# Replacements in an antibody Fv against a bacterial tetratricopeptide repeat protein

The target is a bacterial tetratricopeptide repeat protein: MNALKNSKDMAKKTPDMVGELIETGEFYILNQKYSEAVKVLKEARELDDSNPLLHYLYGLALEGTNDFEKAKREFRRALELDPDHTEAREHLDKLVGQ

The starting Fv, numbered sequentially along each chain: VH: QVQLQQSGAELSKPGASVKMSCKASGYNLFSSVAHWIKQRPGQGLEWIGYIYPYLGSTEYNQNFKDKATLTADKSSSTAYMELSSLTSEDSAVYYCARLELEGSYWGQGTTLTVSS VL: DIQLTQSPSSLAVSAGDNVTMSCKSSQSPPNPSVANLTKAWYQQKPGQSPKLLIYWAHRRYSGVPDRFTGSGSGTDFTLTISRVQVEDLAIYYCHQILSGNTFGGGTKLEIK

Folding the sequences together gives this model.
Amino acid sequence: MNALKNSKDMAKKTPDMVGELIETGEFYILNQKYSEAVKVLKEARELDDSNPLLHYLYGLALEGTNDFEKAKREFRRALELDPDHTEAREHLDKLVGQ
Amino acid sequence: QVQLQQSGAELSKPGASVKMSCKASGYNLFSSVAHWIKQRPGQGLEWIGYIYPYLGSTEYNQNFKDKATLTADKSSSTAYMELSSLTSEDSAVYYCARLELEGSYWGQGTTLTVSS
Amino acid sequence: DIQLTQSPSSLAVSAGDNVTMSCKSSQSPPNPSVANLTKAWYQQKPGQSPKLLIYWAHRRYSGVPDRFTGSGSGTDFTLTISRVQVEDLAIYYCHQILSGNTFGGGTKLEIK
Repeated sequence: MNALKNSKDMAKKTPDMVGELIETGEFYILNQKYSEAVKVLKEARELDDSNPLLHYLYGLALEGTNDFEKAKREFRRALELDPDHTEAREHLDKLVGQ
Repeated sequence: QVQLQQSGAELSKPGASVKMSCKASGYNLFSSVAHWIKQRPGQGLEWIGYIYPYLGSTEYNQNFKDKATLTADKSSSTAYMELSSLTSEDSAVYYCARLELEGSYWGQGTTLTVSS
Repeated sequence: DIQLTQSPSSLAVSAGDNVTMSCKSSQSPPNPSVANLTKAWYQQKPGQSPKLLIYWAHRRYSGVPDRFTGSGSGTDFTLTISRVQVEDLAIYYCHQILSGNTFGGGTKLEIK
């Protein structure tokens, strides 16, 4: 078999660390475990920070732990990556307007 | 493509146990939450519980704590639900599902018939 | 435990009508910042698995026509279907992911 097939097989064997961390953060947020969510979403951000969902979820987790300055940073980053992210804009506006 | 393929229909007697499966493809079930839902004929959807194998976490609807047991196998990307002490009230279609904030994926359902 | 109460339990309408159905949660969410995040609407046609229509209380899932509108906040949520079509014959369920995951009892929509 050629090198292209072997390359795809190697990619399938490597876990998606960023995707797994984001999904774990989502689980923690849904269970109101915001401190745990902060830890895993911080790790995801360090590995790949290009996903607007990551920044939105990290902002929610930071809000849940009352870290409002970092929450604003993350909601701004979500809006930079996706200017149409209504939920991030709503959260940012509330935090800025207080 | 994310797909959930459930095991085939089951016919059981009262008092027995049954174990049904839900095989995930297009992703590794180990890193995702698997939900189970019951639907009796002509009735609504009733949440049974979830298993999150990555964290070793399970949660059950109180009505199912003594009825259902959820497990998963990492190597086969398969979730399992075992129902014990079967009665006619357990006759239903059982779904496995991946229920996330921005999407959901459902298996085709497994029909369980419990008859004496 | 949280319960979701849907109303009406059923309705029959003509094609082209607008319909509204409601879902009420028995408890306020403990954190209102994530209340809408946990709310979804599902469509189940006869003989099929449920399909996601609306997530985050108001966002349409991919491929869902814009005649389906979700709205609401806190404990009160609505699904509106404008210009109902024959293929909209289904049972509609609200769902909450938070606090043990629960489904509403369903609203059966029939088209004359």

All structures and binding outcomes here come from computational prediction rather than measurement.

## VH Leu101Glu/Glu102Asp and VL Leu98Phe

VH Leu101 lies against target Glu26 and Leu30, with a backbone hydrogen bond to the glutamate. VH Glu102 rests on target Leu53, and VL Leu98 on target Leu30 and Gln32. With VH Leu101Glu/Glu102Asp and VL Leu98Phe, the binder is predicted to hold the target far less firmly.

The mutant has no reliable pose. A carboxylate beside target Glu26 and Leu30 plausibly suits neither, although the three replacements cannot be judged separately. The starting design remains the current lead.

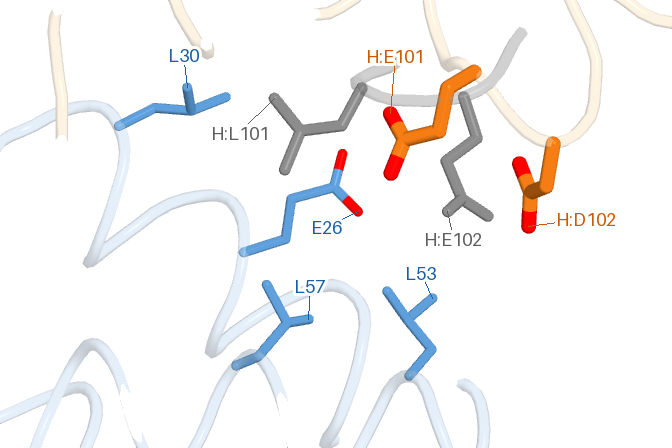
VH Leu101Glu/Glu102Asp overlaid on the earlier pose, with old side chains gray, new ones orange, and target Glu26, Leu30, Leu53 and Leu57 blue. Throughout, dashed lines are the polar contacts of just the one model drawn; the text counts only contacts that most of the models share.

## VH Tyr50Val

In CDR-H2, VH Tyr50 sits against the ring of target Phe27. Predicted binding with the smaller valine holds at about the same level.

The valine makes no lasting contact, and the pose shifts. VH Val33 leaves target Phe27 for Glu20 and Glu23, and VH Tyr54 reaches target Met17. Hydrogen bonds from VH Ser32 to target Glu23 and from VH Tyr52 to target Thr24 disappear. Gains seem to offset losses, and the replacement is not kept.

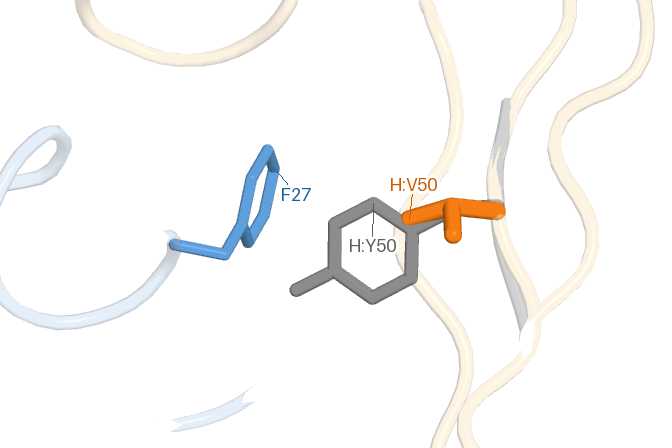
VH Tyr50Val and target Phe27, with the old binder overlaid on the new pose.

## VH Glu100Tyr/Leu101Glu and VL Asn31Tyr

Consider VH Glu100Tyr/Leu101Glu with VL Asn31Tyr. VH Glu100 sits near the like charge of target Glu23, VH Leu101 meets target Glu26 and Leu30, and VL Asn31 hydrogen bonds to target Tyr34. Relative to the current lead, predicted affinity is greatly lowered.

The new contacts are uncertain. One acid leaves CDR-H3 while another enters next door, so repulsion may simply move along the loop, and the VL hydrogen bond may also be lost. The set is dropped.

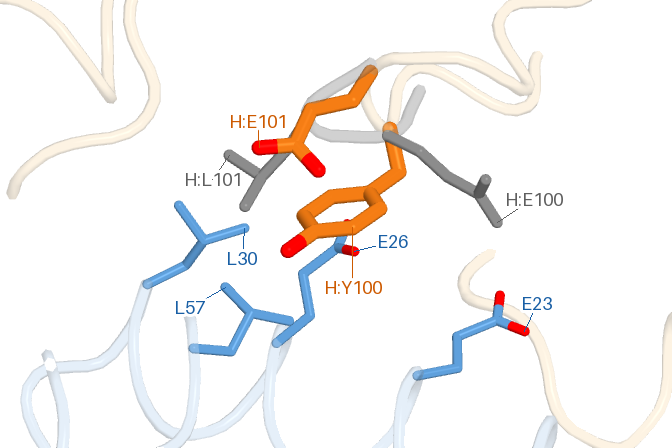
VH Glu100Tyr/Leu101Glu on the earlier pose, with target Glu23, Glu26, Leu30 and Leu57.

## VH Ser31Arg

VH Ser31, in CDR-H1, nestles against target Glu20. Replacing it with arginine renders the modelled binder far less sticky toward the target.

A salt bridge looks possible on paper, but no dependable pose emerges. Perhaps the site lacks room for such a long side chain, whatever its charge. Serine stays.

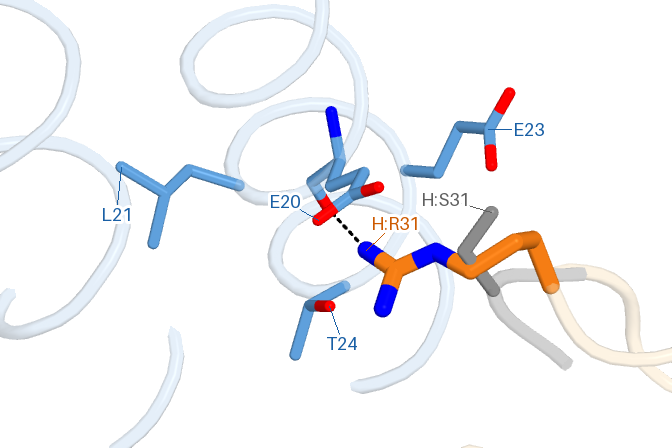
VH Ser31Arg with target Glu20, Leu21, Glu23 and Thr24.

## VH Ser31Gly/Ser32Asn/Arg98Val

VH Ser31 touches target Glu20, while VH Ser32 and VH Arg98 engage target Glu23 through a hydrogen bond and a salt bridge, respectively. So, the Ser31Gly/Ser32Asn/Arg98Val mutant versus the current lead: the mutant is predicted to bind more weakly.

Its placement is uncertain. Valine cannot form the salt bridge, which is a likely cost, though either serine replacement could contribute. None is carried forward.

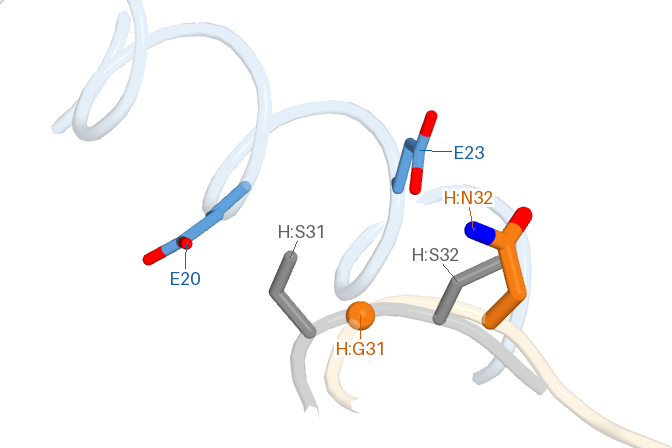
VH Ser31Gly/Ser32Asn with target Glu20 and Glu23.

## VH Tyr50Asp

VH Tyr50, the neighbor of target Phe27, now becomes aspartate. With this replacement, the binder is expected to grip the target much less firmly.

No trustworthy pose results, and tyrosine is retained. Since valine is tolerated here, losing the ring is unlikely to be the whole explanation. More probably, a charge is costly to bury beside a nonpolar phenylalanine.

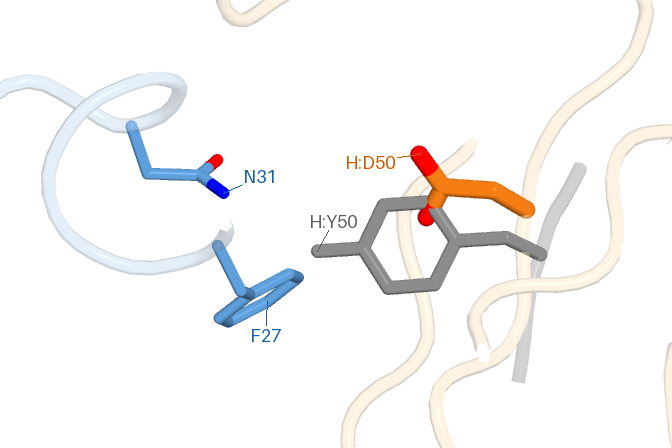
VH Tyr50Asp with target Phe27 and Asn31.

## VH Ser31Thr/Leu101Phe and VL Pro30Val

VH Ser31 contacts target Glu20, VH Leu101 contacts target Glu26 and Leu30, and VL Pro30 rests on target Gln32. Computed binding with VH Ser31Thr/Leu101Phe and VL Pro30Val worsens.

The complex is too uncertain to assign contacts. Both VH replacements add bulk, and removing proline may loosen CDR-L1, so several causes are possible. The current lead stands.

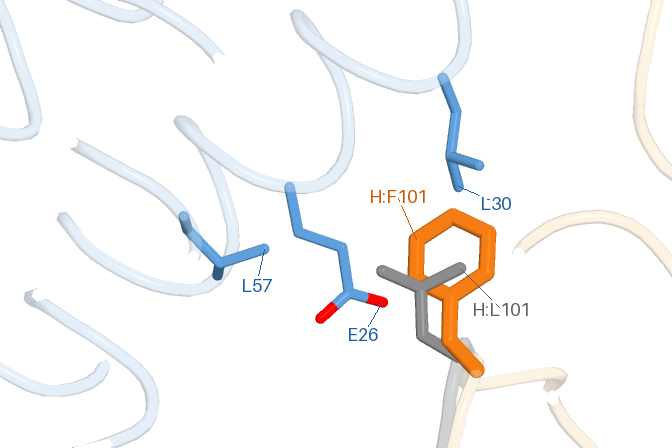
VH Leu101Phe on the earlier pose, with target Glu26, Leu30 and Leu57.

## VH Tyr52Arg

Consider VH Tyr52Arg, in CDR-H2. The tyrosine lies against target Thr24 and Phe27 and hydrogen bonds to the threonine. Relative to the current lead, modelled affinity is sharply lowered.

The mutant finds no convincing pose and is set aside. A flexible, charged side chain is probably a poor substitute for a flat ring on this surface.

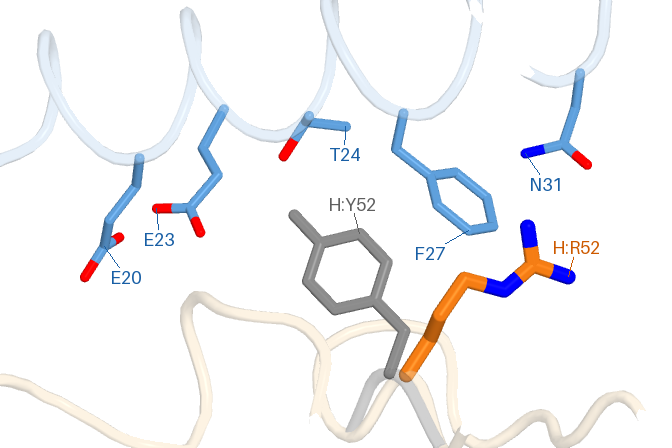
VH Tyr52Arg on the earlier pose, with target Glu20, Glu23, Thr24, Phe27 and Asn31.

## VH Leu55Phe and VL Ser33Lys/Val34Ser

VH Leu55 leans on target Phe27 and Tyr28. In CDR-L1, VL Ser33 grazes target His91, and VL Val34 brushes target Ile29 and Tyr34. Together, VH Leu55Phe and VL Ser33Lys/Val34Ser are predicted to render the binder much less sticky.

Without a reliable pose, the cause stays open. Phenylalanine might crowd the target's aromatic pair, or the VL replacements might disturb their loop. All three are discarded.

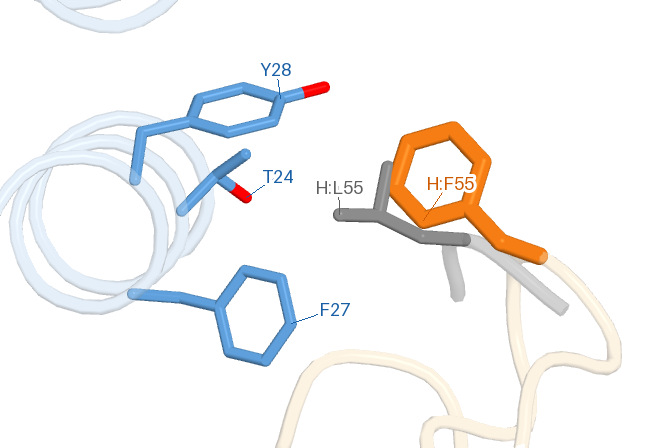
VH Leu55Phe on the earlier pose, with target Thr24, Phe27 and Tyr28.

## VH Tyr52Phe

This replacement keeps the ring that meets target Thr24 and Phe27 but removes the hydroxyl, the likely source of the hydrogen bond to Thr24. So, VH Tyr52Phe versus the current lead: the mutant is computed to bind far more weakly.

No dependable pose forms, and the mutant is not kept. This particular lead may rely on that hydrogen bond, although one comparison cannot establish a general need for it.

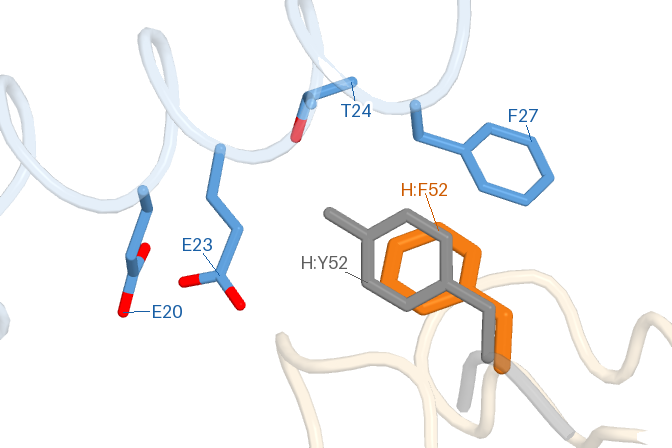
VH Tyr52Phe on the earlier pose, with target Glu20, Glu23, Thr24 and Phe27.

## VH Glu100Arg

VH Glu100, in CDR-H3, places a negative charge close to target Glu23. With arginine there, the binder is predicted to hold the target far more firmly.

VH Arg100 lies along target Glu23 and forms salt bridges with both Glu23 and Glu26. VH Val33 also gains a backbone hydrogen bond to target Glu23. The gain is probably large because one replacement both removes repulsion and adds attraction. This mutant becomes the current lead.

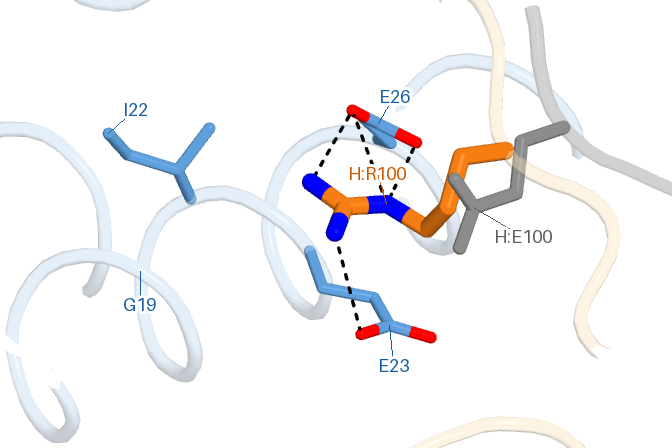
VH Glu100Arg with target Gly19, Ile22, Glu23 and Glu26.

## VH Gly56Asp

VH Gly56, in CDR-H2, has no persistent contact with the target. Predicted binding with aspartate there holds roughly steady.

The aspartate also finds no partner, which presumably explains why its charge matters so little. It is not adopted.

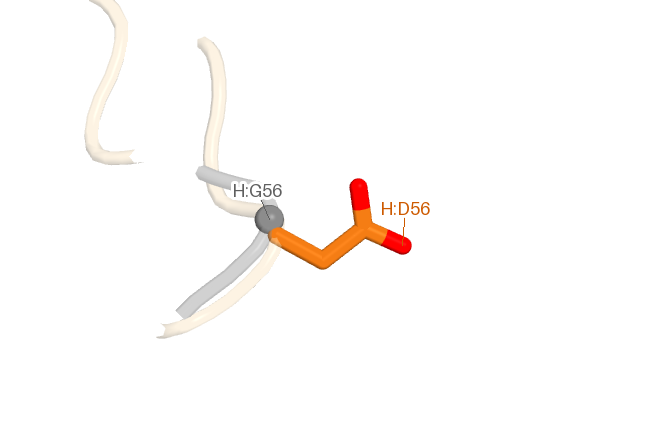
VH Gly56Asp, with no target residue near enough to draw.

## VL Arg59Glu

Consider VL Arg59Glu, in CDR-L2, where the arginine rests against target Glu87 and forms a salt bridge with it. Relative to the current lead, computed affinity is greatly lowered.

The glutamate makes no stable contact, and the binder takes a different pose. Reversing the charge likely turns an anchor into a source of repulsion. Arginine stays.

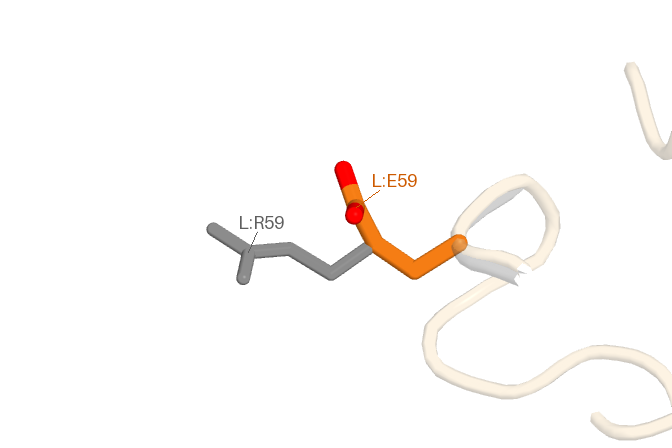
VL Arg59Glu, with the old binder overlaid on the new pose and no target residue near enough to draw.

## VL Ile97Leu

VL Ile97, in CDR-L3, contacts target Leu30. Replacing it with its isomer leucine renders the modelled binder stickier toward the target.

Leucine touches the same residue, so the contacts do not explain the gain. Branching farther from the backbone may allow a more comfortable fit. The replacement joins VH Glu100Arg in the current lead.

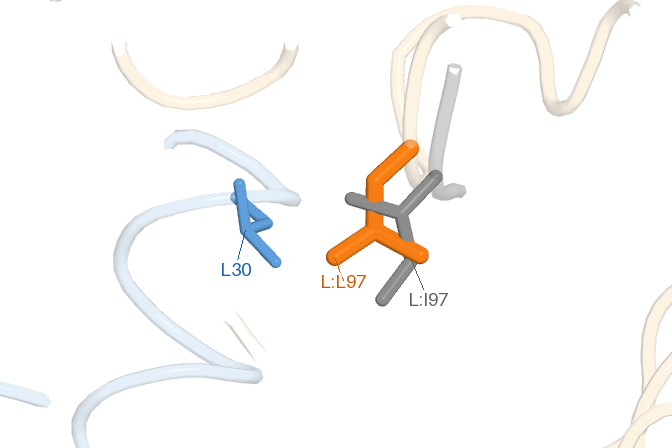
VL Ile97Leu with target Leu30.

## VH Tyr52Phe and VL Leu37Ile/Leu98Gly

In the current lead, VH Tyr52 hydrogen bonds to target Thr24 and lies against Phe27. VL Leu37 only skims target Tyr56 and Leu60, and VL Leu98 just reaches target Leu30. So, VH Tyr52Phe with VL Leu37Ile/Leu98Gly versus the current lead: the mutant is predicted to bind more tightly.

VH Phe52 lacks the hydrogen bond but presses on target Thr24 and Phe27, and VL Ile37 settles against target Tyr56. VL Gly98 has no lasting contact, and VH Leu101 loses its packing against target Leu30.

Earlier, VH Tyr52Phe alone is very costly. An interface strengthened by VH Arg100 may now tolerate it, or the VL replacements may compensate. No single replacement can take the credit, and all three carry forward.

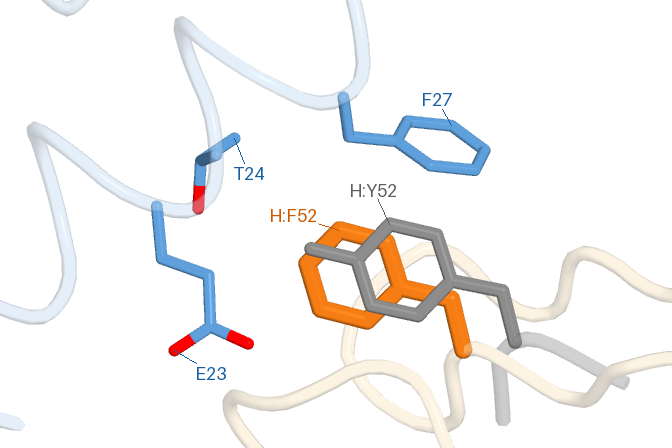
VH Tyr52Phe with target Glu23, Thr24 and Phe27.

## VH Leu99Tyr

VH Leu99, in CDR-H3, makes only glancing contact with target Glu26. With tyrosine there, the binder is expected to hold the target far less firmly.

The tyrosine finds no steady partner, while VH Leu101 regains target Leu30. These contacts do not account for the loss, though the larger ring might distort the loop between VH Arg98 and Arg100. Leucine is retained.

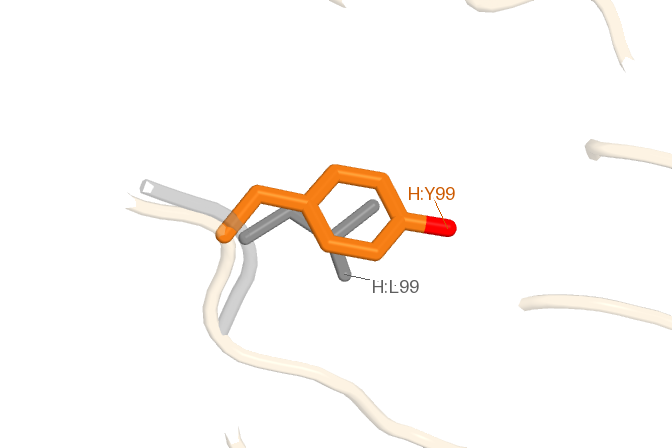
VH Leu99Tyr, with no target residue near enough to draw.

## The resulting design

The best design overall carries VH Tyr52Phe/Glu100Arg and VL Leu37Ile/Ile97Leu/Leu98Gly. It is predicted to bind far better than the start, with a confidently modelled interface.

Its sequence: VH: QVQLQQSGAELSKPGASVKMSCKASGYNLFSSVAHWIKQRPGQGLEWIGYIFPYLGSTEYNQNFKDKATLTADKSSSTAYMELSSLTSEDSAVYYCARLRLEGSYWGQGTTLTVSS VL: DIQLTQSPSSLAVSAGDNVTMSCKSSQSPPNPSVANITKAWYQQKPGQSPKLLIYWAHRRYSGVPDRFTGSGSGTDFTLTISRVQVEDLAIYYCHQLGSGNTFGGGTKLEIK

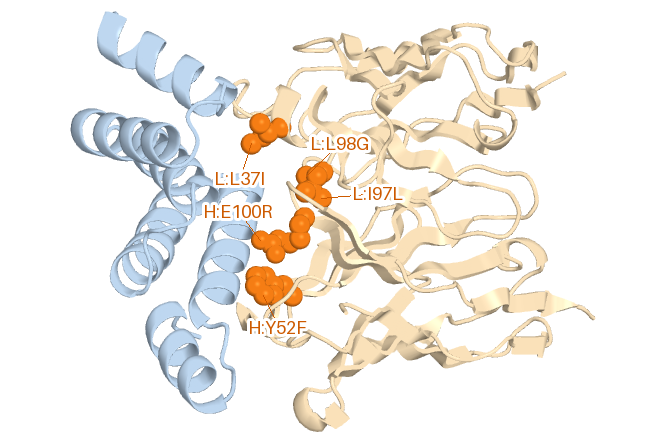
The whole final complex, with the target pale blue, the binder pale orange, and side chains that differ from the start as orange spheres.

## What this target wants from a binder

The predictions favor well-placed positive charge against the target's glutamates. VH Arg98 and Arg100 pair with target Glu23, VH Arg100 also reaches target Glu26, and VL Arg59 pairs with target Glu87. Small polar residues seem to suit CDR-H1, where VH Ser31 and Ser32 hydrogen bond to target Glu20 and Glu23.

Around target Phe27, they favor uncharged, largely nonpolar side chains: VH Val33, Tyr50, Leu55 and an aromatic ring at VH 52, where the value of a hydroxyl appears to depend on context. Target Leu30 is better served by leucine than isoleucine at VL 97, and VL Trp56 spans target Leu53, Tyr56, His85 and Glu87.

The predictions argue against acids at VH 50, VH 100 and VL 59, arginine at VH 31 or VH 52, and tyrosine at VH 99. Keeping VH Leu101 also looks prudent, although that evidence comes only from mutants with several replacements.